# Designing a minibinder against a bacterial sigma-70 domain protein

The target, from a bacterial RNA polymerase sigma-70 domain-containing protein: MDHILDGLKPREQQVIRERYGFSDNREKTLEEVGSMLGVTRERVRQIESKALKKLRTRLKAKKFVM

The starting minibinder, 85 residues long: SAEDPIEALLENLDRLLKRFDSNSEIRDAIEALRKKLLELRAIVAASEGGEDAEEEDDRANSVMRPILRDLFKIQRLIRRYEAQQ

Folding the sequences together gives this model.
């Protein structure tokens, strides 16, 4: 699989990687990610929501090529 | 040409199945992802009745999170398999 996160901004990629355990195979809470990034839990939630919408749009628009 | 984007992704998963058919862990992860993609398609189809865009986004995101989990799992499994070849 190629880099599915390439279309996301660096901050968005980092949030997704930590929330879904890409780095250490363990999903982190919004509060944990906020502490790691120096932002509020609500800010992390907003960033994640935008990232998920972008990823969903990419899944809908074109073939997902490996 | 008119293509169903989720159907196009499902076809890509079929190609991955052929490429990695000797690895049961990768096959099982791909089948789980296929099931979730079909669920996403059904949610989108059921929402064509004109619900709020924000409400549709919430439902779609609740299915999108498990899809992301499966995508990362498949990526890790493929990387491990290729490192052993």
């Amino acid at each position: 699989m190629d880099h599915i996160l390439d279309g996301l901004k660096p901050r968005e990629q980092q949030v997704i990687r930590e929330r879904y355990g890409f780095s250490d195979n363990r999903e982190k809470t919004l509060e944990e990610v906020g502490s790691m990034l120096g932002v509020t839990r609500e800010r992390v939630r907003q960033i994640e929501s935008k990232a998920l919408k972008k990823l969903r749009t990419r899944l809908k628009a074109k073939k997902f090529v490996m | 040409s008119a293509e169903d984007p989720i159907e196009a992704l499902l076809e890509n998963l079929d190609r991955l199945l052929k490429r990695f058919d000797s690895n049961s862990e990768i096959r099982d992860a791909i089948e789980a992802l296929r099931k979730k993609l079909l669920e996403l398609r059904a949610i989108v189809a059921a929402s064509e009745g004109g619900e709020d865009a924000e409400e549709e986004d919430d439902r779609a995101n609740s299915v999108m999170r498990p899809i992301l989990r499966d995508l990362f799992k498949i990526q890790r499994l493929i990387r491990r398999y290729e490192a052993q070849q």

The site on the target combines hydrophobic residues (M1, I4, I16, Y20, F22, L52, L55, L59) with charged ones (E27, E48, R56, K60). The binder lays helix 3 across it, with help from helix 1. All structures and binding effects here are computed, and none is measured. Every mutation is in the binder, and each mutant is compared with the working design, the best so far.

## 1. P5L, L9T and R69V

What happens with P5L and L9T in helix 1, plus R69V in helix 3? Predicted binding is reduced, and the model cannot place the mutant reliably. P5 originally touches target K60, L9 meets target L59 and F64, and R69 lies against target Y20 while pairing with E27. Valine cannot keep that salt bridge, though any of the mutations could be responsible.

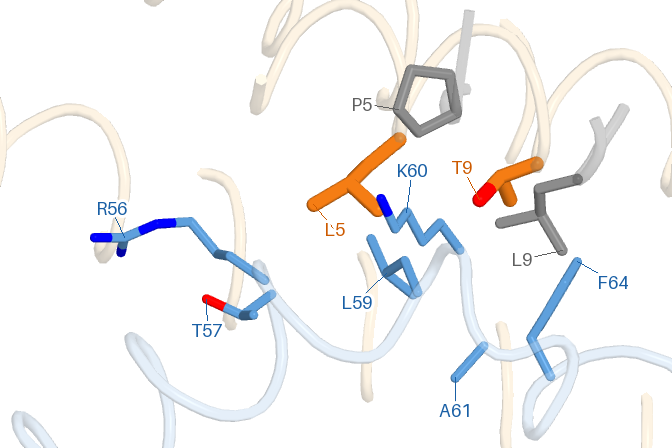
P5L and L9T near target L59, K60 and F64, with old side chains gray, new ones orange and target residues blue. The close-ups each come from a single predicted structure, whose polar contacts are dashed; the text counts only contacts that most of the models share.

## 2. D57T and L68F

How do D57T and L68F fare in helix 3? The mutant is inferior by the score and has no dependable binding geometry. Threonine gives up the charge that pairs D57 with target K53 and R56. Phenylalanine may also crowd the space L68 fills among target I16, Y20 and L55.

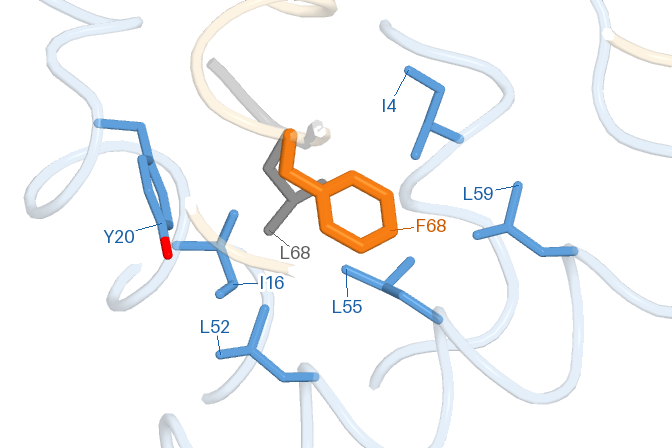
L68F beside target I16, Y20 and L55.

## 3. N23S

Does N23S, in a loop, matter? Predicted binding is essentially unchanged. Neither asparagine nor serine makes lasting contact with the target, so N23 stays.

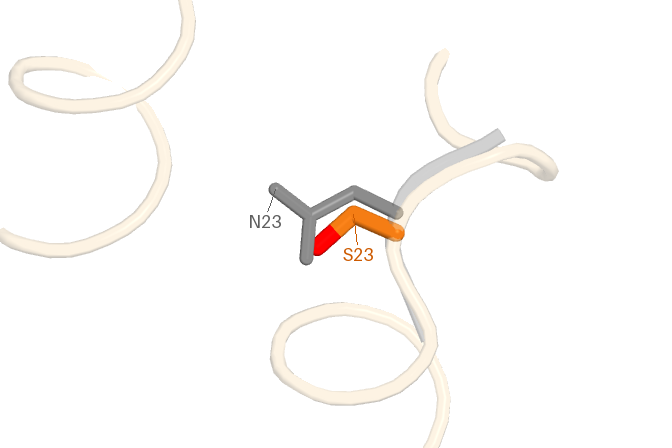
N23S, with the old binder overlaid on the new pose and no target residue in range.

## 4. L71A

What does L71A do to helix 3? It is predicted to be harmless, without being a gain. Leucine touches target M1, I4 and F64, whereas alanine only grazes I4. The binder shifts, loosening contacts at M64 and F72 but bringing I6 against target L59, which may compensate. L71 remains.

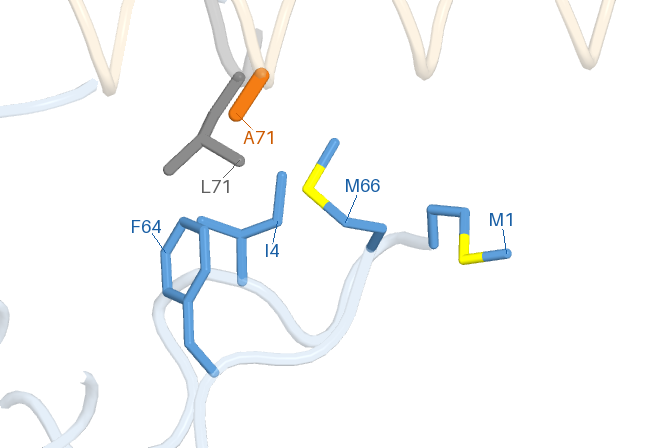
L71A near target M1, I4 and F64.

## 5. D57Y, R76H and R79I

And D57Y, R76H and R79I, all in helix 3? Together they are expected to reduce affinity, and no trustworthy complex emerges. Tyrosine cannot form D57's salt bridges, and histidine may not reach target N25, R76's hydrogen-bond partner. R79 only brushes target F22. The individual effects cannot be separated.

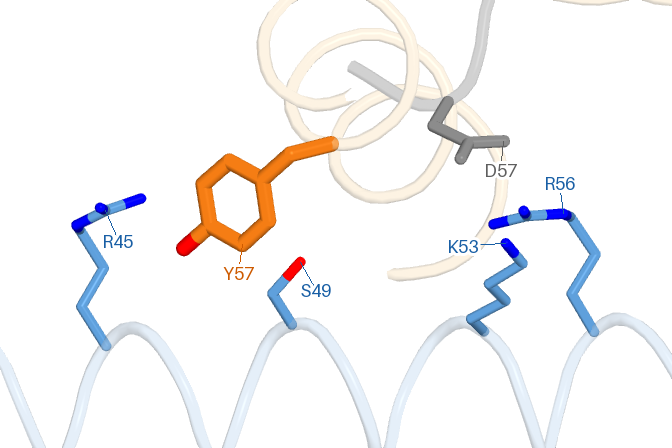
D57Y overlaid on the earlier pose, near target K53 and R56.

## 6. I6L, F72M and Q75R

What follows from I6L in helix 1 with F72M and Q75R in helix 3? Predicted binding is about the same, and the working design stands. F72 nestles among target I4, L5, I16, Y20 and F22, while methionine keeps only F22. Perhaps offsetting this, R75 retains glutamine's contact with target M1 and adds a salt bridge to D2. L6 newly skims target L59.

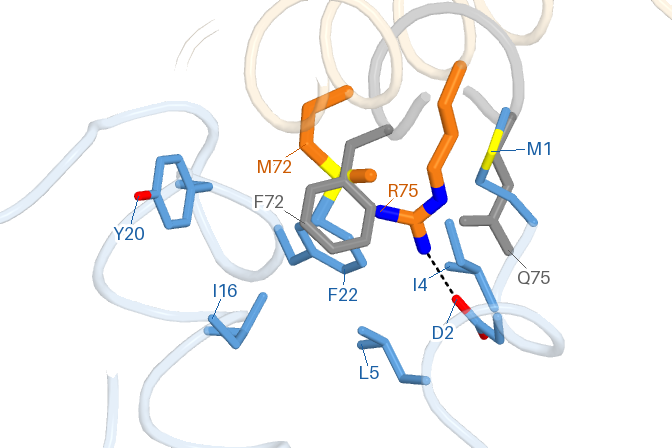
F72M and Q75R with target M1, D2, Y20 and F22.

## 7. M64L

Does M64L, in helix 3, make a difference? By the model, the mutant is about as likely to bind, and it is not adopted. Methionine reaches target L52, L55, R56 and L59, but the shorter leucine reaches only L52 and L55. The binder shifts, trading helix 1 contacts for others, including V44 against target K60.

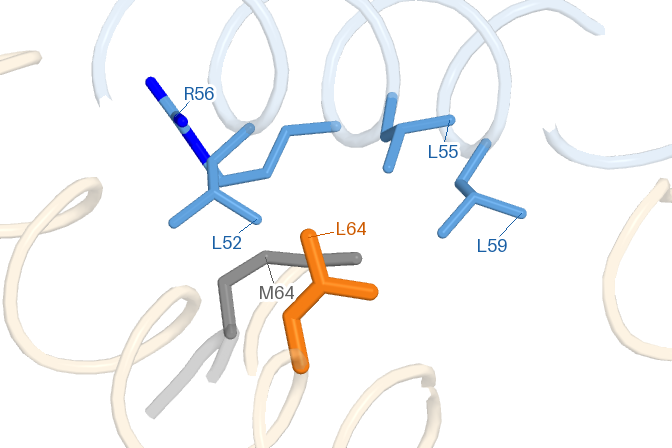
M64L among target L52, L55, R56 and L59.

## 8. M64R, R69A and F72I

What about M64R, R69A and F72I along helix 3? They are predicted to be very harmful, leaving the binder's placement uncertain. A charge replaces the methionine beside target L52 and L55, the salt bridge to target E27 goes, and the ring beside target Y20 and F22 is removed. Each could contribute.

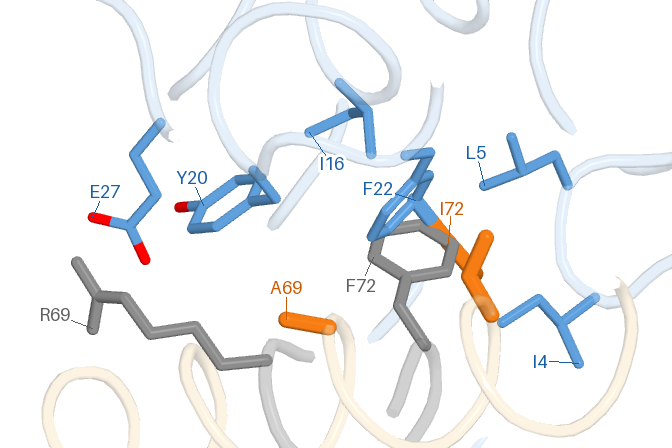
F72I and R69A near target I16, Y20, F22 and E27.

## 9. V44F and Q75R

Where do V44F in helix 2 and Q75R in helix 3 lead? Predicted binding is greatly improved, and this becomes the working design. V44 has no steady partner, but phenylalanine reaches target L59 and K60. R75 only lightly touches target M1, D2 and F22, where glutamine rested against M1. The binder shifts, and P5 and L40 now meet target L59.

The ring probably helps by covering leucine and the hydrocarbon part of lysine, although neither mutation is tested alone.

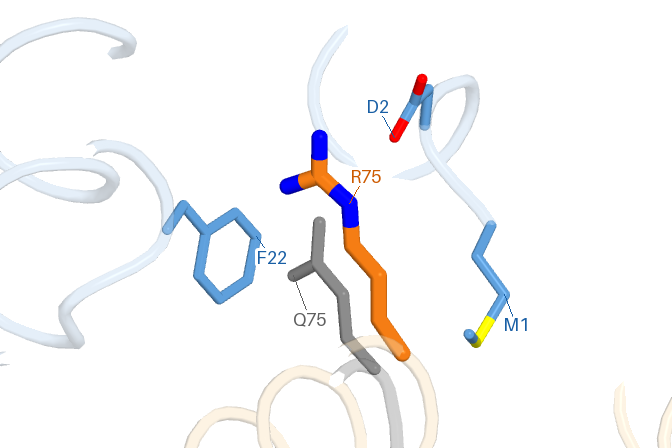
Q75R near target M1, D2 and F22, with the old binder overlaid on the new pose.

## 10. M64L

What does M64L do in this background? It is expected to enhance affinity and is carried forward. Methionine here touches target L55, R56 and L59, whereas leucine touches L52. Binder N61 gains contact with target R56, but R65 loses its salt bridge to target E48. These contacts do not clearly explain the gain. Since M64L was neutral earlier, its value seems to depend on its surroundings.

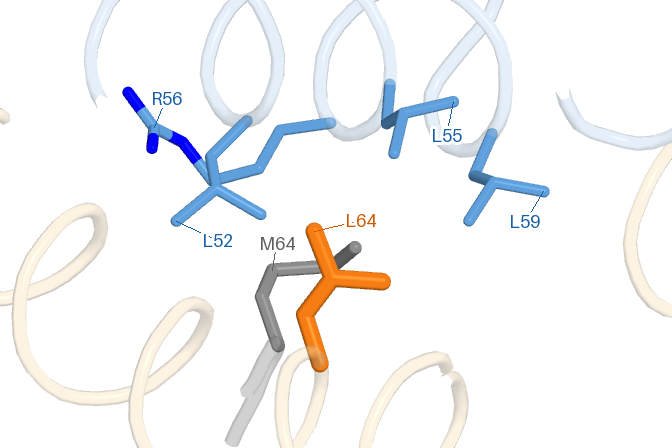
M64L with target L52, L55, R56 and L59.

## 11. L68R

How does L68R, in helix 3, compare? The mutant is far less likely to bind, by the model, which finds no convincing arrangement. L68 sits against target Y20 and L55, so arginine probably forces a long, charged side chain into a snug hydrophobic space. This time a single mutation accounts for the loss.

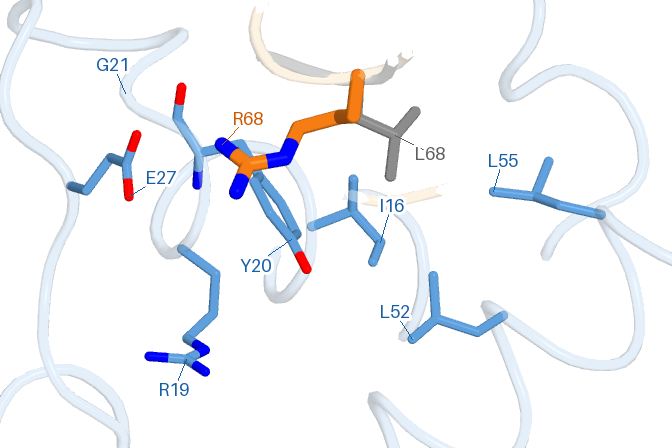
L68R overlaid on the earlier pose, near target I16, Y20 and L55.

## 12. L68D and F72M

What of L68D with F72M? The pair is far inferior by the score, with no reliable docking. Aspartate brings a negative charge to the leucine's place beside target Y20 and L55, and methionine replaces the ring against target Y20 and F22. F72M was tolerated in mutant 6, so suspicion falls mainly on L68D.

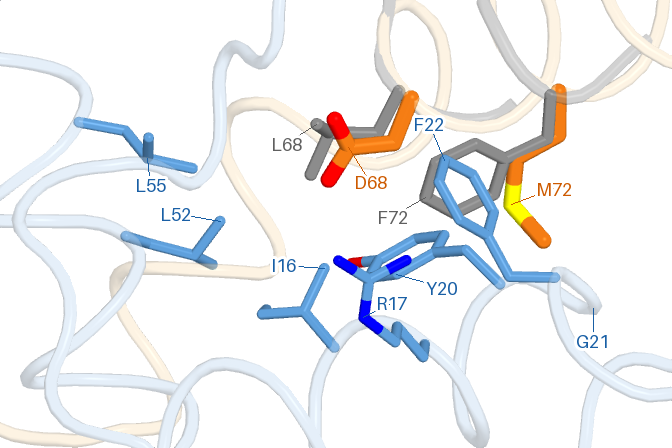
L68D and F72M overlaid on the earlier pose, near target Y20, F22 and L55.

## 13. F44E and L64E

How does the design respond to F44E and L64E? Predicted binding is sharply reduced, and the pose is unresolved. F44 covers target L59 and K60, and L64 touches target L52. Despite the positive residues nearby, glutamates are presumably poor substitutes for this hydrophobic contact.

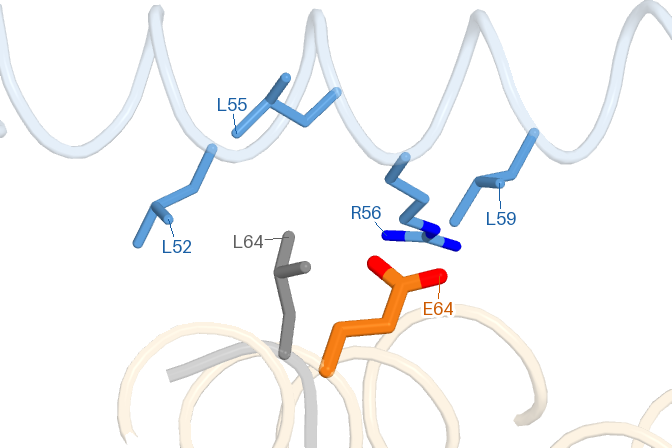
L64E near target L52, L55, R56 and L59.

## 14. E11D

Does E11D, in helix 1, register? It is predicted to be harmless but no better, so E11 stays. The charge is preserved, and neither side chain engages the target consistently.

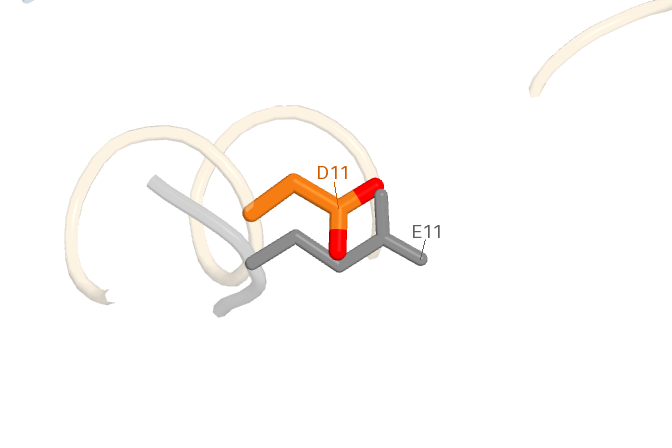
E11D, with no target residue close enough to draw.

## 15. P5H and F72I

What comes of P5H in helix 1 with F72I in helix 3? The combination is predicted to be harmful. Histidine keeps proline's contact with target L59, loses A61, and touches R58, hydrogen-bonding to its backbone. Isoleucine keeps target F22 but trades Y20 for G21. Losing the aromatic contact with Y20 may outweigh the new bond, though P5H could also be costly.

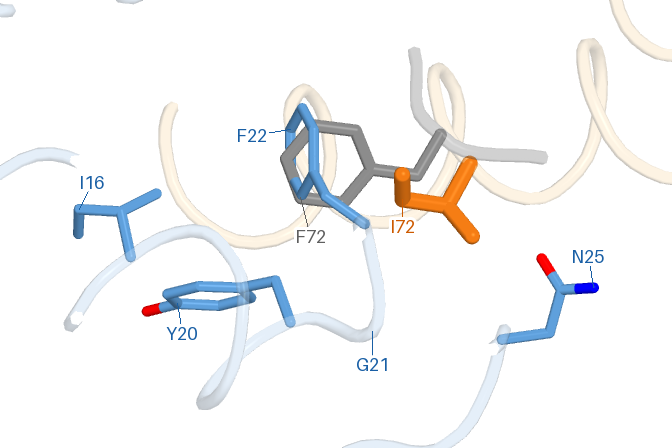
F72I beside target Y20, G21 and F22.

## 16. A8R

Does A8R, in helix 1, change anything? Predicted binding is effectively unchanged, and A8 is kept. Neither residue holds a contact with the target, and binder L16 slips away from target M1 at no evident cost.

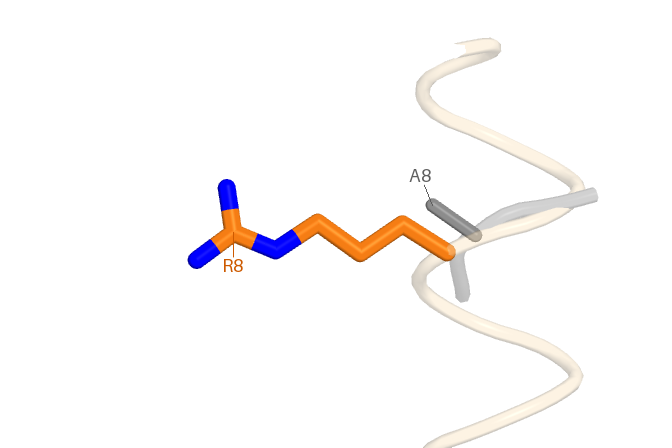
A8R, with no target residue within drawing distance.

## 17. N12S, P66G and L71A

What results from N12S in helix 1 with P66G and L71A in helix 3? The mutant is superior by the score and becomes the working design. Unlike asparagine, S12 hydrogen-bonds to the backbone of target M1. A71 only grazes M1, where leucine contacted both M1 and I4, and binder L33 now meets M1. Position 66 stays out of contact.

Smaller side chains may let the target's N-terminus settle between the helices. L71A alone was neutral earlier, so the credit stays with the group.

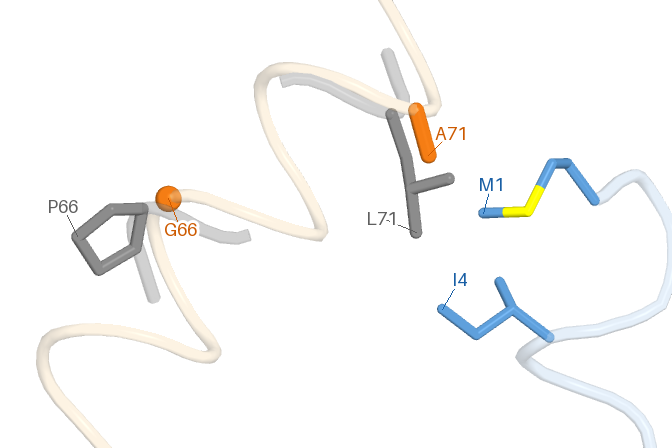
L71A and P66G, with target M1 and I4.

## 18. F44D, L64Y and F72I

How do F44D, L64Y and F72I fare together? They are expected to reduce affinity substantially. D44 forms a salt bridge with target K60 but loses the ring's contacts with R56 and L59. Y64 extends beyond target L52 and L55 to R56 and L59, while I72 keeps target Y20 and F22 but loses I16 and R17. The binder shifts, and S12, L13 and L33 release target M1. The new contacts apparently cannot repay these losses.

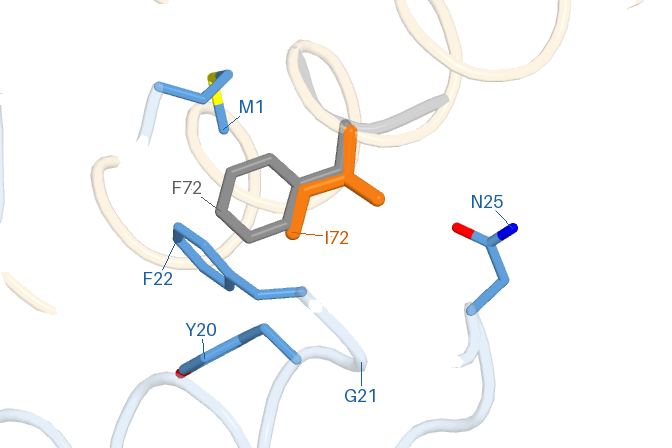
F72I near target Y20, G21 and F22, with the old binder overlaid on the new pose.

## What this target wants

The best design overall is mutant 17, carrying N12S, V44F, M64L, P66G, L71A and Q75R. It is far superior to the start by the score, and its interface is modelled with confidence.

Its sequence: SAEDPIEALLESLDRLLKRFDSNSEIRDAIEALRKKLLELRAIFAASEGGEDAEEEDDRANSVLRGILRDAFKIRRLIRRYEAQQ

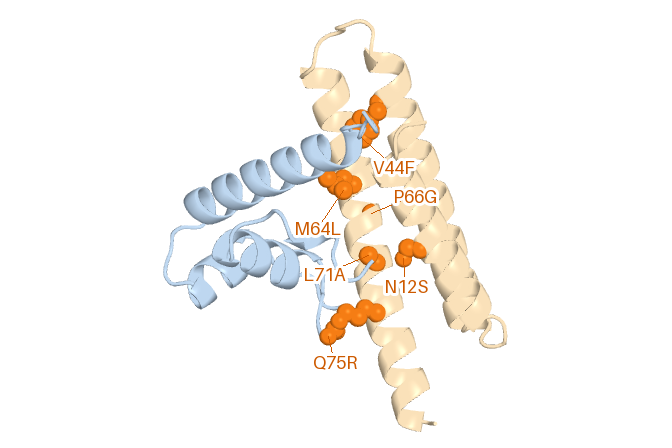
The final complex, with the target pale blue, the binder pale orange and side chains that differ from the start as orange spheres.

The predictions favor a hydrophobic stripe on binder helix 3: L64 against target L52 and L55, L68 against target I16, Y20 and L55, and aromatic F72 against target Y20 and F22. They also favor F44 over target L59 and K60, with P5 nearby, and small S12 and A71 near target M1.

Around this core, the modelled interface pairs binder D57 with target R56, R65 with target E48, and R69 with target E27, while R76 hydrogen-bonds to target N25. Surface changes at binder positions 8, 11 and 23 make little predicted difference.

Above all, the predictions argue against charge at binder position 68. They also disfavor charge at 44 or 64, isoleucine at 72, and removing the charges at 57 or 69, although that evidence comes only from combined mutations.